# Redesigning a nanobody against a Neorhizobium DUF982 protein

The target was a DUF982 domain-containing protein from Neorhizobium, and the sequence used may be one domain of it.

Target sequence: MSIVIETKFDVRWREPVWVKTAAGTPEAVRGPRQALQYLTRRSPVVDNAAFDRAKHTCVAALRKEASCDAARQSFITATRQAHLDA

The site combined a helical surface with a long loop stretch at the N-terminus. The binder was a 126-residue nanobody (VHH).

Starting design: QVQLVESGGGPVEAGGSLRLSCAASGRTVDLDLIAWFRQAPGKEREFLSVLDLLTNETSIADSVKGRFTMSRDPAKITVYLQMNGLKPEDTAVYYCAAIRVVGGTIRITSESDFDWGQGTQVTVSS

Structure prediction before any mutation:
Amino acid sequence: MSIVIETKFDVRWREPVWVKTAAGTPEAVRGPRQALQYLTRRSPVVDNAAFDRAKHTCVAALRKEASCDAARQSFITATRQAHLDA
Amino acid sequence: QVQLVESGGGPVEAGGSLRLSCAASGRTVDLDLIAWFRQAPGKEREFLSVLDLLTNETSIADSVKGRFTMSRDPAKITVYLQMNGLKPEDTAVYYCAAIRVVGGTIRITSESDFDWGQGTQVTVSS
């Protein structure tokens, strides 16, 4: 038995953004949805403001209200500031 | 490890309205979608609507578009199904389901990956 739920929100970056998993190993983030999942599931200890900005920009990109590149750059900035870049 | 509890079902007259709730508890931080389904006696489970918890966007099945809408409590993982203009054929058990999207994939091809609630009965009389 299978159910196909087609969502209209899948957007991908051509080049991934590399970040750390909870275990500290590299993980490739390939779009604003994956970035939102990462930001939501990875609890930042120090810099929630940058995470909030990245979340809002990623949501805006999925809604086609901001560019995909703006979301990518905002995500890169947030993860670097939190020392989560890989 | 997520638990879903549906509520708000019951008897209603044709033309009436009901608001169903789906309250999520347990491990909710990694949920991506909450969906509503229904199953009438002797019929297959029918998809009704889905809400994207990350973007707050909704999608409604054509069969109920214009009569049913989804929303959520901004402070909690509680989603609602507003049902207006109810008809006897809307009589069914209504279920919510919690869905995790792996790797940004949007297509979900197996019910076994869903976390299901116990269901709430809606009975529409003429």

Structures and outcomes alike were computed, so every statement about binding here is a prediction with no affinity measurement behind it. Numbering runs sequentially along each chain, without an antibody scheme. A script chose the replacements, all in the nanobody, and each candidate was compared with the best design up to that point, called the parent sequence.

## CDR2 at the helices, CDR3 at the N-terminus

The first candidate, T55->I/R107->G/T109->V, came out about level with the starting design in the prediction. In CDR2, T55 had packed against target L62, and isoleucine reached V59 as well while keeping the backbone hydrogen bond to R63. In CDR3, G107 gave up the arginine's packing on target V4, which binder I108 picked up, and V109 gained a backbone bond to target I3. Gains and losses may have cancelled, and nothing was kept.

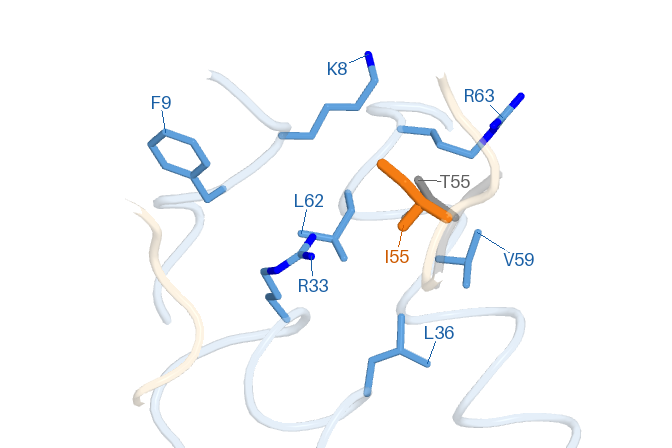
T55->I beside target V59, L62 and R63, with the old side chain in gray, the new one in orange and target residues in blue. The close-ups each come from a single predicted structure, whose polar contacts are dashed; some don't hold up in repeat predictions, and the text doesn't count them.

With T55->I/V102->P/I108->T, the design came out ahead in the prediction. I55 again covered target V59 and L62, a nonpolar patch that plausibly suited it better than threonine. In CDR3, T108 took over the packing on target V4 from binder R107. Neither valine nor proline at 102 made a steady contact, though proline may have stiffened the loop. The credit could not be divided, and all three entered the parent sequence.

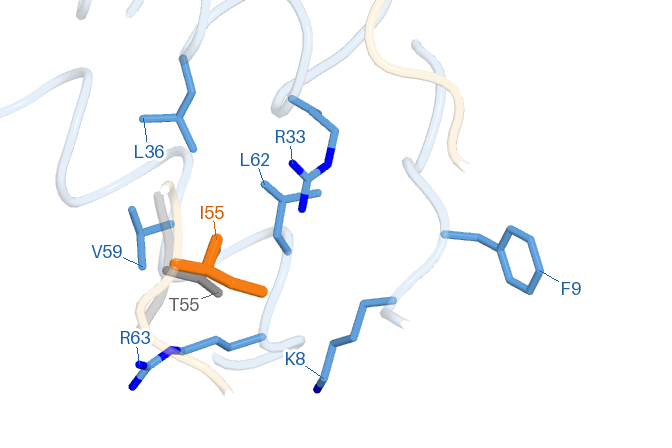
T55->I with target L36, V59, L62 and R63 around it.

I55->T/R107->L came out behind in the prediction. Restoring threonine lost the contact with target V59, while L107 only brushed target I5, where the arginine had no steady partner. Binder I106 gained packing on target E6. The result fitted a preference for isoleucine at 55, although the leucine may have contributed.

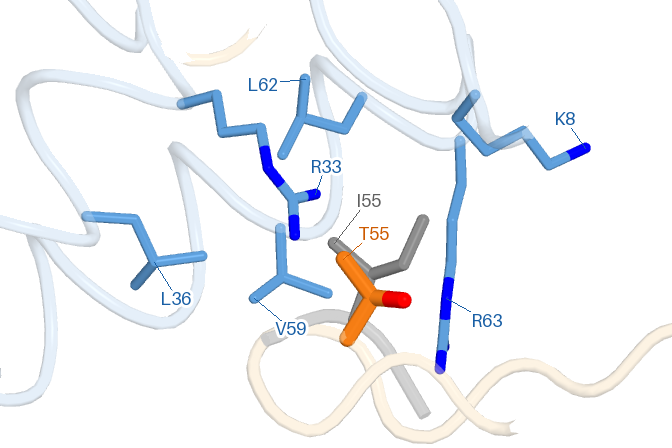
I55->T near target V59, L62 and R63.

The prediction put L54->V/T108->L far behind, with no reliable binding pose. In the parent sequence, CDR2's L54 had rested on target R33 and L36, and T108 on target V4. A shorter valine may have fallen short of the helix, or the larger leucine may have crowded the N-terminus, but there were no dependable new contacts to check.

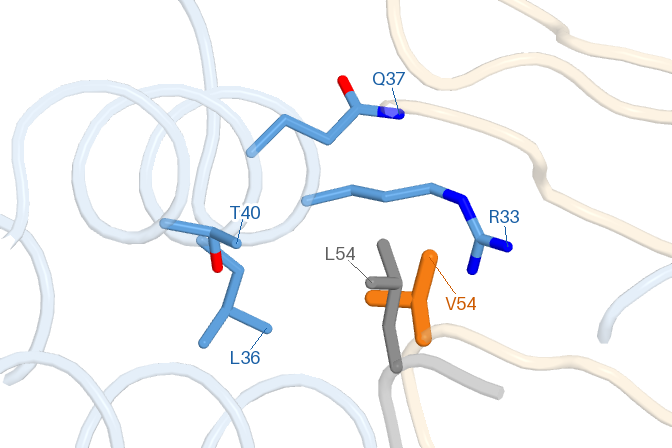
L54->V facing target R33, L36, Q37 and T40.

## CDR3 along the target's loop

G103->D/T105->I came out ahead in the prediction. Both CDR3 residues had only grazed the target before. Now D103 made a backbone hydrogen bond with target Q34, and I105 packed on target R12. Arginine has a nonpolar stem that isoleucine can lie against, and an aspartate nearby could also have suited its charge. Both replacements were carried forward.

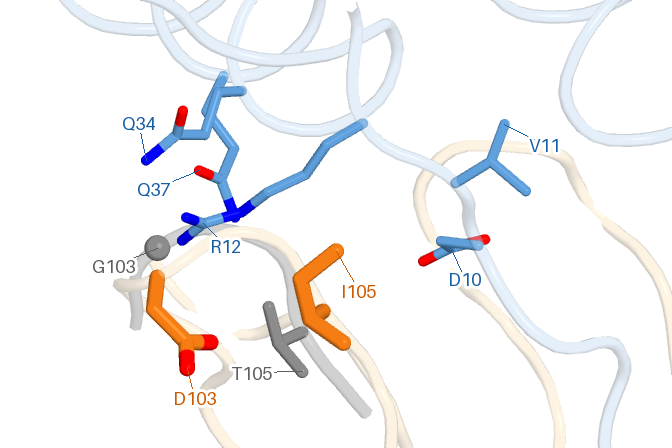
T105->I and G103->D near target D10, V11, R12, Q34 and Q37.

Next, I106->R/R107->G/T109->V came out behind in the prediction. I106 had packed on target T7 and R33, whereas arginine only skimmed T7 and D10. G107 added a backbone bond to target I5, V109 packed on I5 while keeping its bond to I3, and binder D32 gained a salt bridge with target R33. Those gains may have been outweighed by trading a hydrophobic anchor for a positive charge near R33.

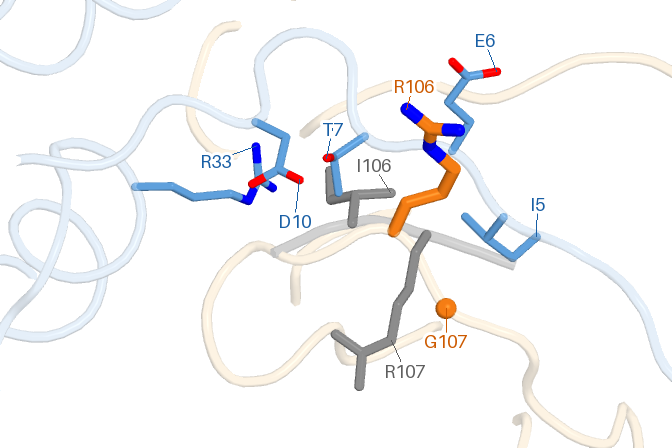
I106->R and R107->G alongside target I5, T7, D10 and R33.

For L31->I/R107->G/T109->V, the design came out ahead in the prediction. In CDR1, I31 kept the leucine's backbone bond to target R41. G107 gained a backbone bond to target D10, though V109 lost the threonine's bond to I3. Binder V101 now packed on target R33, and binder P102 made a backbone bond to target Q34.

Glycine's flexibility may have let CDR3 settle differently. The same CDR3 pair had appeared in the previous candidate, so the difference lay in keeping I106, adding I31, or both. All three replacements joined the parent sequence.

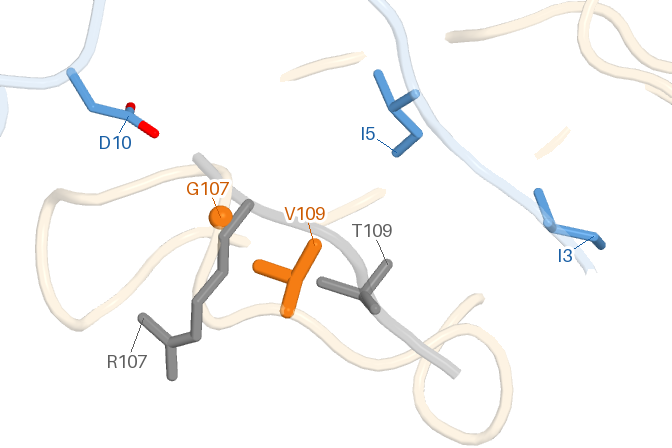
T109->V and R107->G with target I3, I5 and D10.

## The loops around target K8, R12 and R33

I31->Q/E57->M/I105->E came out far behind in the prediction. The backbone bond at 31 moved from target R41 to R33. In CDR2, methionine exchanged the salt bridge with target K8 for packing on F9 and R63. E105 formed a salt bridge with target R12 but lost the isoleucine's packing on D10 and V11, and binder P102 lost its bond to target Q34. New packing appeared on target I3, I5 and F9, suggesting a shifted pose that did not repay these losses.

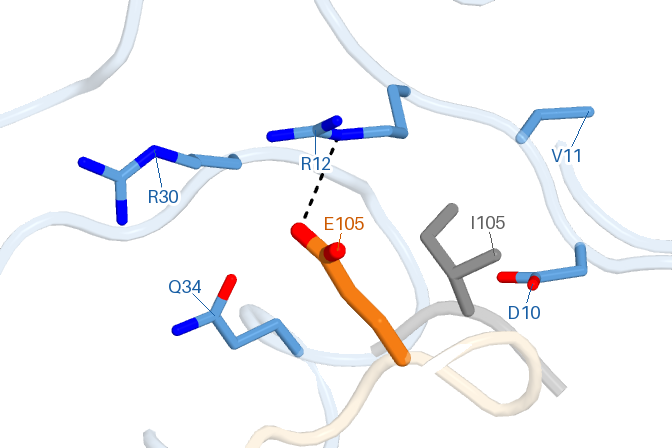
I105->E beside target D10, V11, R12 and Q34.

The all-hydrophobic set I55->V/I106->F/V109->I also came out far behind in the prediction. V55, like threonine earlier, reached target L62 but missed V59. F106 kept target R33 but lost T7 and the backbone bond to D10, while I109 gained a backbone bond to I3. Binder V101, P102 and I105 each lost a contact too. Shape apparently mattered beyond hydrophobicity, and the aromatic ring may have displaced CDR3.

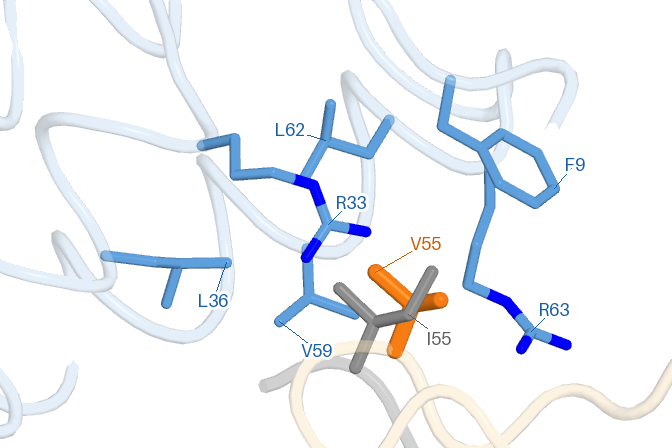
I55->V among target L36, V59, L62 and R63.

D52->G/E57->I/I105->Y left the design far behind in the prediction, without a trustworthy pose. It removed the CDR2 acids that had paired with target R33 and K8, and put a large ring where I105 had lain across target D10, V11 and R12. Lost charge pairing was a plausible cause, but crowding by tyrosine could not be excluded.

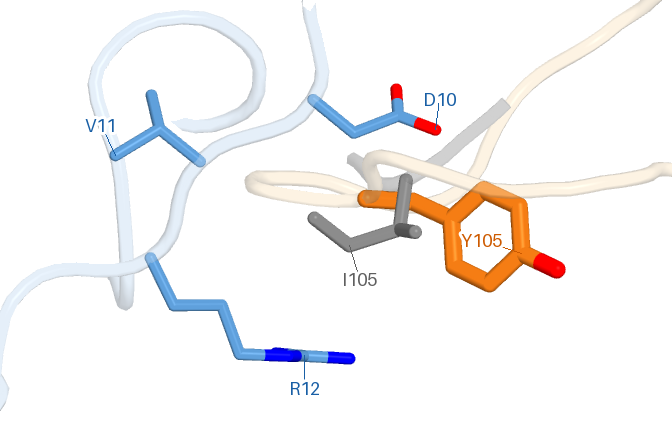
I105->Y, with the variant laid onto the earlier design's pose, near target D10, V11 and R12.

L33->F/I106->S came out well behind in the prediction. In CDR1, L33 had made only glancing contact with target R33, and phenylalanine packed on target I5 instead, while binder V50 lost its hold there. S106 touched target F9 in place of T7, R33 and D10. Binder V101 and P102 lost contacts with the helix, despite a new bond from binder G104 to target Q37. A small polar serine probably could not fill the isoleucine's space.

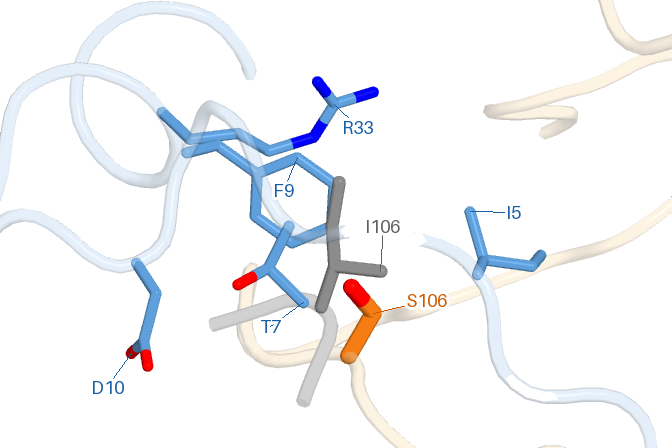
I106->S with target T7, F9, D10 and R33.

With N56->R/D103->S/G107->L, the candidate came out far behind in the prediction, and no dependable pose emerged. N56 had sat at the edge of target R63, so arginine there risked repulsion. D103 and G107 had made backbone bonds to target Q34 and D10, and leucine may not have tolerated the glycine's conformation. None of these explanations could be isolated.

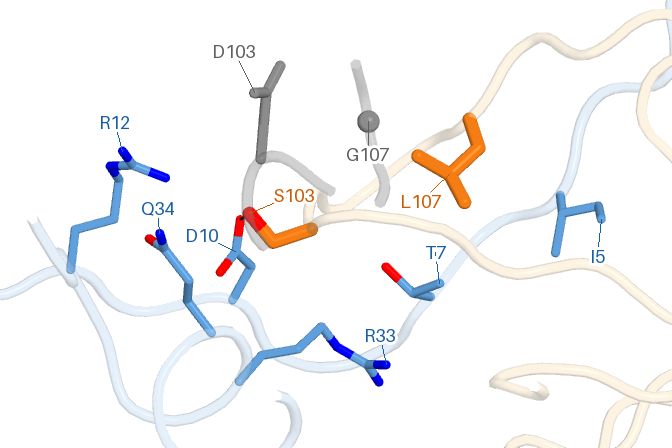
G107->L and D103->S near target D10, R12, R33 and Q34.

## CDR1 and CDR3 along the R33 to R41 helix

D30->S/L54->W/I106->L came out a long way behind in the prediction. Tryptophan packed on target L36, Q37 and T40, which L54 now touched only lightly in the parent sequence. However, S30 lost the aspartate's slight contact with target R41, and binder V29, I31 and D32 all lost their bonds to it. The bulky ring may have pushed CDR1 away. L106 also retained only target T7, losing R33 and D10.

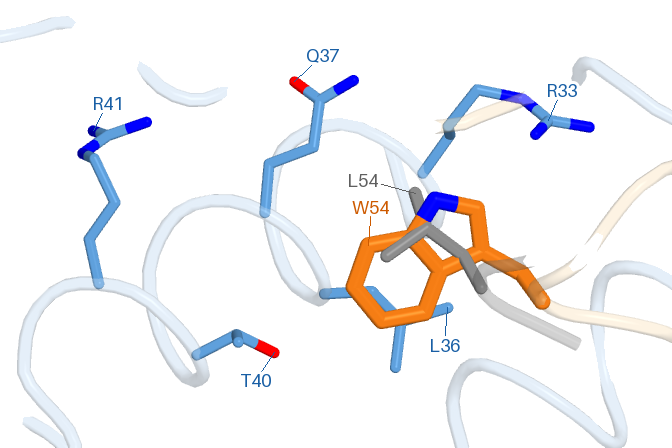
L54->W against target L36, Q37, T40 and R41.

The prediction placed D32->I/P102->Y far behind and offered no convincing pose. CDR1's D32 had hydrogen-bonded to target Q37 and formed a salt bridge with R41, neither of which an isoleucine side chain can do. Tyrosine also removed the proline's constraint where the backbone had bonded to target Q34. Either change could have been responsible.

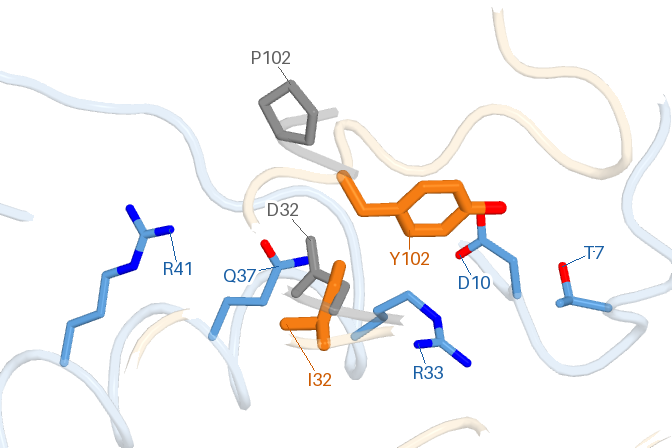
P102->Y and D32->I with target R33, Q37 and R41.

V101->A/D103->E/I105->T came out behind in the prediction. Alanine kept the backbone bond to target Q37 but lost the packing on R33. E103 made backbone bonds with target R12 as well as Q34, whereas T105 only grazed D10 and R12, and binder G107 lost its bond to target D10. The extra polar contact, and some new packing elsewhere, seemingly could not offset the thinner hydrophobic cover in CDR3.

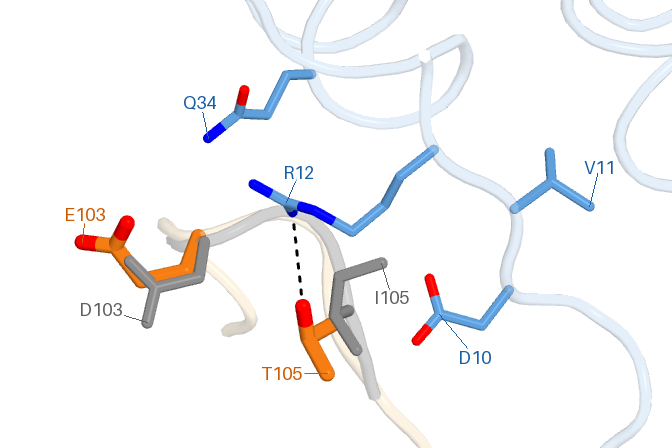
D103->E and I105->T near target D10, V11, R12 and Q34.

## CDR2 and CDR3 around target E6 to R12

S59->R/G104->A/I105->V came out far behind in the prediction. In CDR2, R59 turned a faint contact with target E6 into a hydrogen bond to its backbone. A104 remained peripheral, like the glycine, and V105 packed on target R12 alone, losing D10 and V11. Binder V101, P102 and D103 all lost their backbone bonds to target Q37 or Q34. The added methyl at 104 may have distorted the turn, though the smaller valine could also have loosened it.

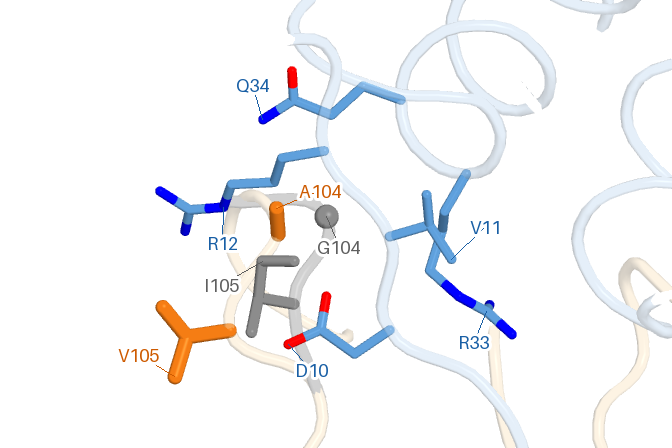
I105->V and G104->A beside target D10, V11, R12 and Q34.

With E57->S/I106->Q, the design again came out far behind in the prediction. Serine lost the salt bridge to target K8 and only brushed R63. Glutamine kept target T7 but gave up R33 and D10, and binder V101, P102 and I105 lost contacts as well. A new backbone bond from binder N56 to target R63 apparently did little to replace the charge pair and hydrophobic packing.

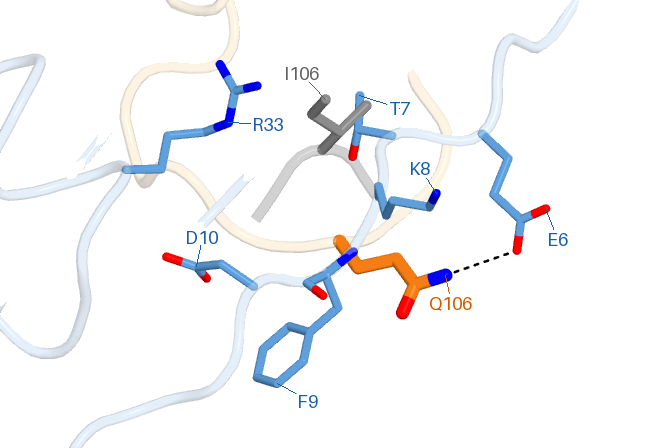
I106->Q with target T7, K8, D10 and R33.

L33->G/S59->R came out far behind in the prediction. G33 lost the leucine's marginal contact with target R33, and R59 packed on target E6 without forming a salt bridge. Those local changes hardly explained so large a drop. Binder V101, P102 and I106 lost contacts with target R33, Q34 and D10 respectively, so binder L33 may have been supporting CDR3 from within.

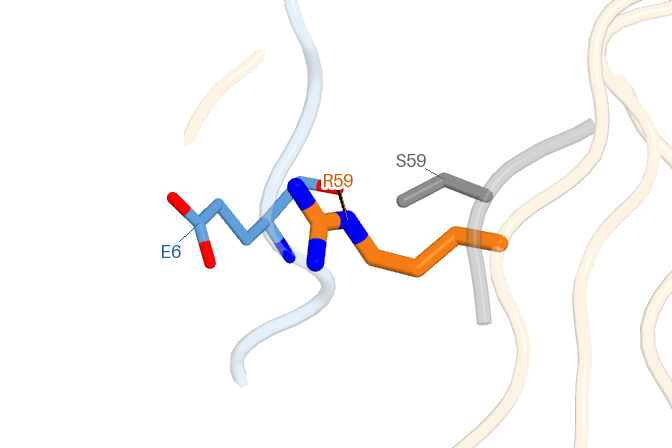
S59->R next to target E6.

## The complete interface

The best design overall was the parent sequence established by the seventh candidate. It carried L31->I/T55->I/V102->P/G103->D/T105->I/R107->G/I108->T/T109->V and came out far ahead of the start in the prediction, with a confidently modelled interface.

Final design: QVQLVESGGGPVEAGGSLRLSCAASGRTVDIDLIAWFRQAPGKEREFLSVLDLLINETSIADSVKGRFTMSRDPAKITVYLQMNGLKPEDTAVYYCAAIRVPDGIIGTVSESDFDWGQGTQVTVSS

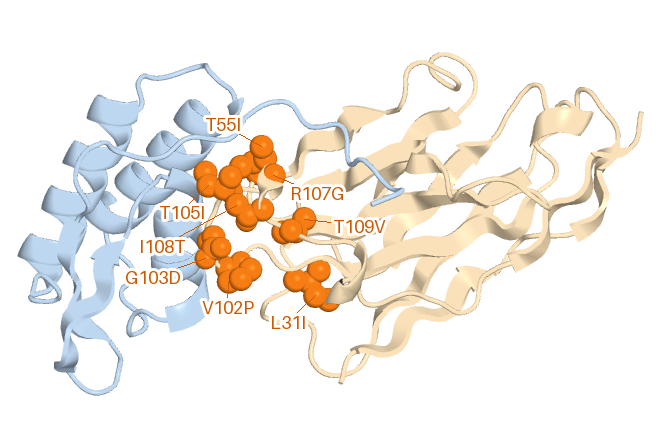
The whole final complex, with the target in pale blue, the binder in pale orange and side chains that differ from the start as orange spheres.

Because replacements always came in groups, the preferences at single positions remained inferences. The predictions favored acidic binder residues opposite the target's basic ones: D32 at R41, D52 at R33 and E57 at K8. They also favored branched aliphatic side chains of the right size, with binder I55 on V59 and L62, V101 on R33, I105 across D10, V11 and R12, and I106 on T7 and R33. Target I3 and I5 were covered by binder V50, E111 and F114 and by framework F37, R45, F47 and W116.

Backbone hydrogen bonds completed the modelled interface, linking CDR1 to target R41 and CDR3 to target D10, Q34 and Q37. The favored CDR3 held P102, D103, G104 and G107, probably in part for the shape they allowed. The predictions argued against removing the paired acids, shrinking I55, swapping I105 or I106 even for similar residues, altering binder L33, or adding aromatic bulk at 54 or in the CDR3 tip. A new local contact seldom helped when the CDR1 or CDR3 contacts with the helix were lost along the way.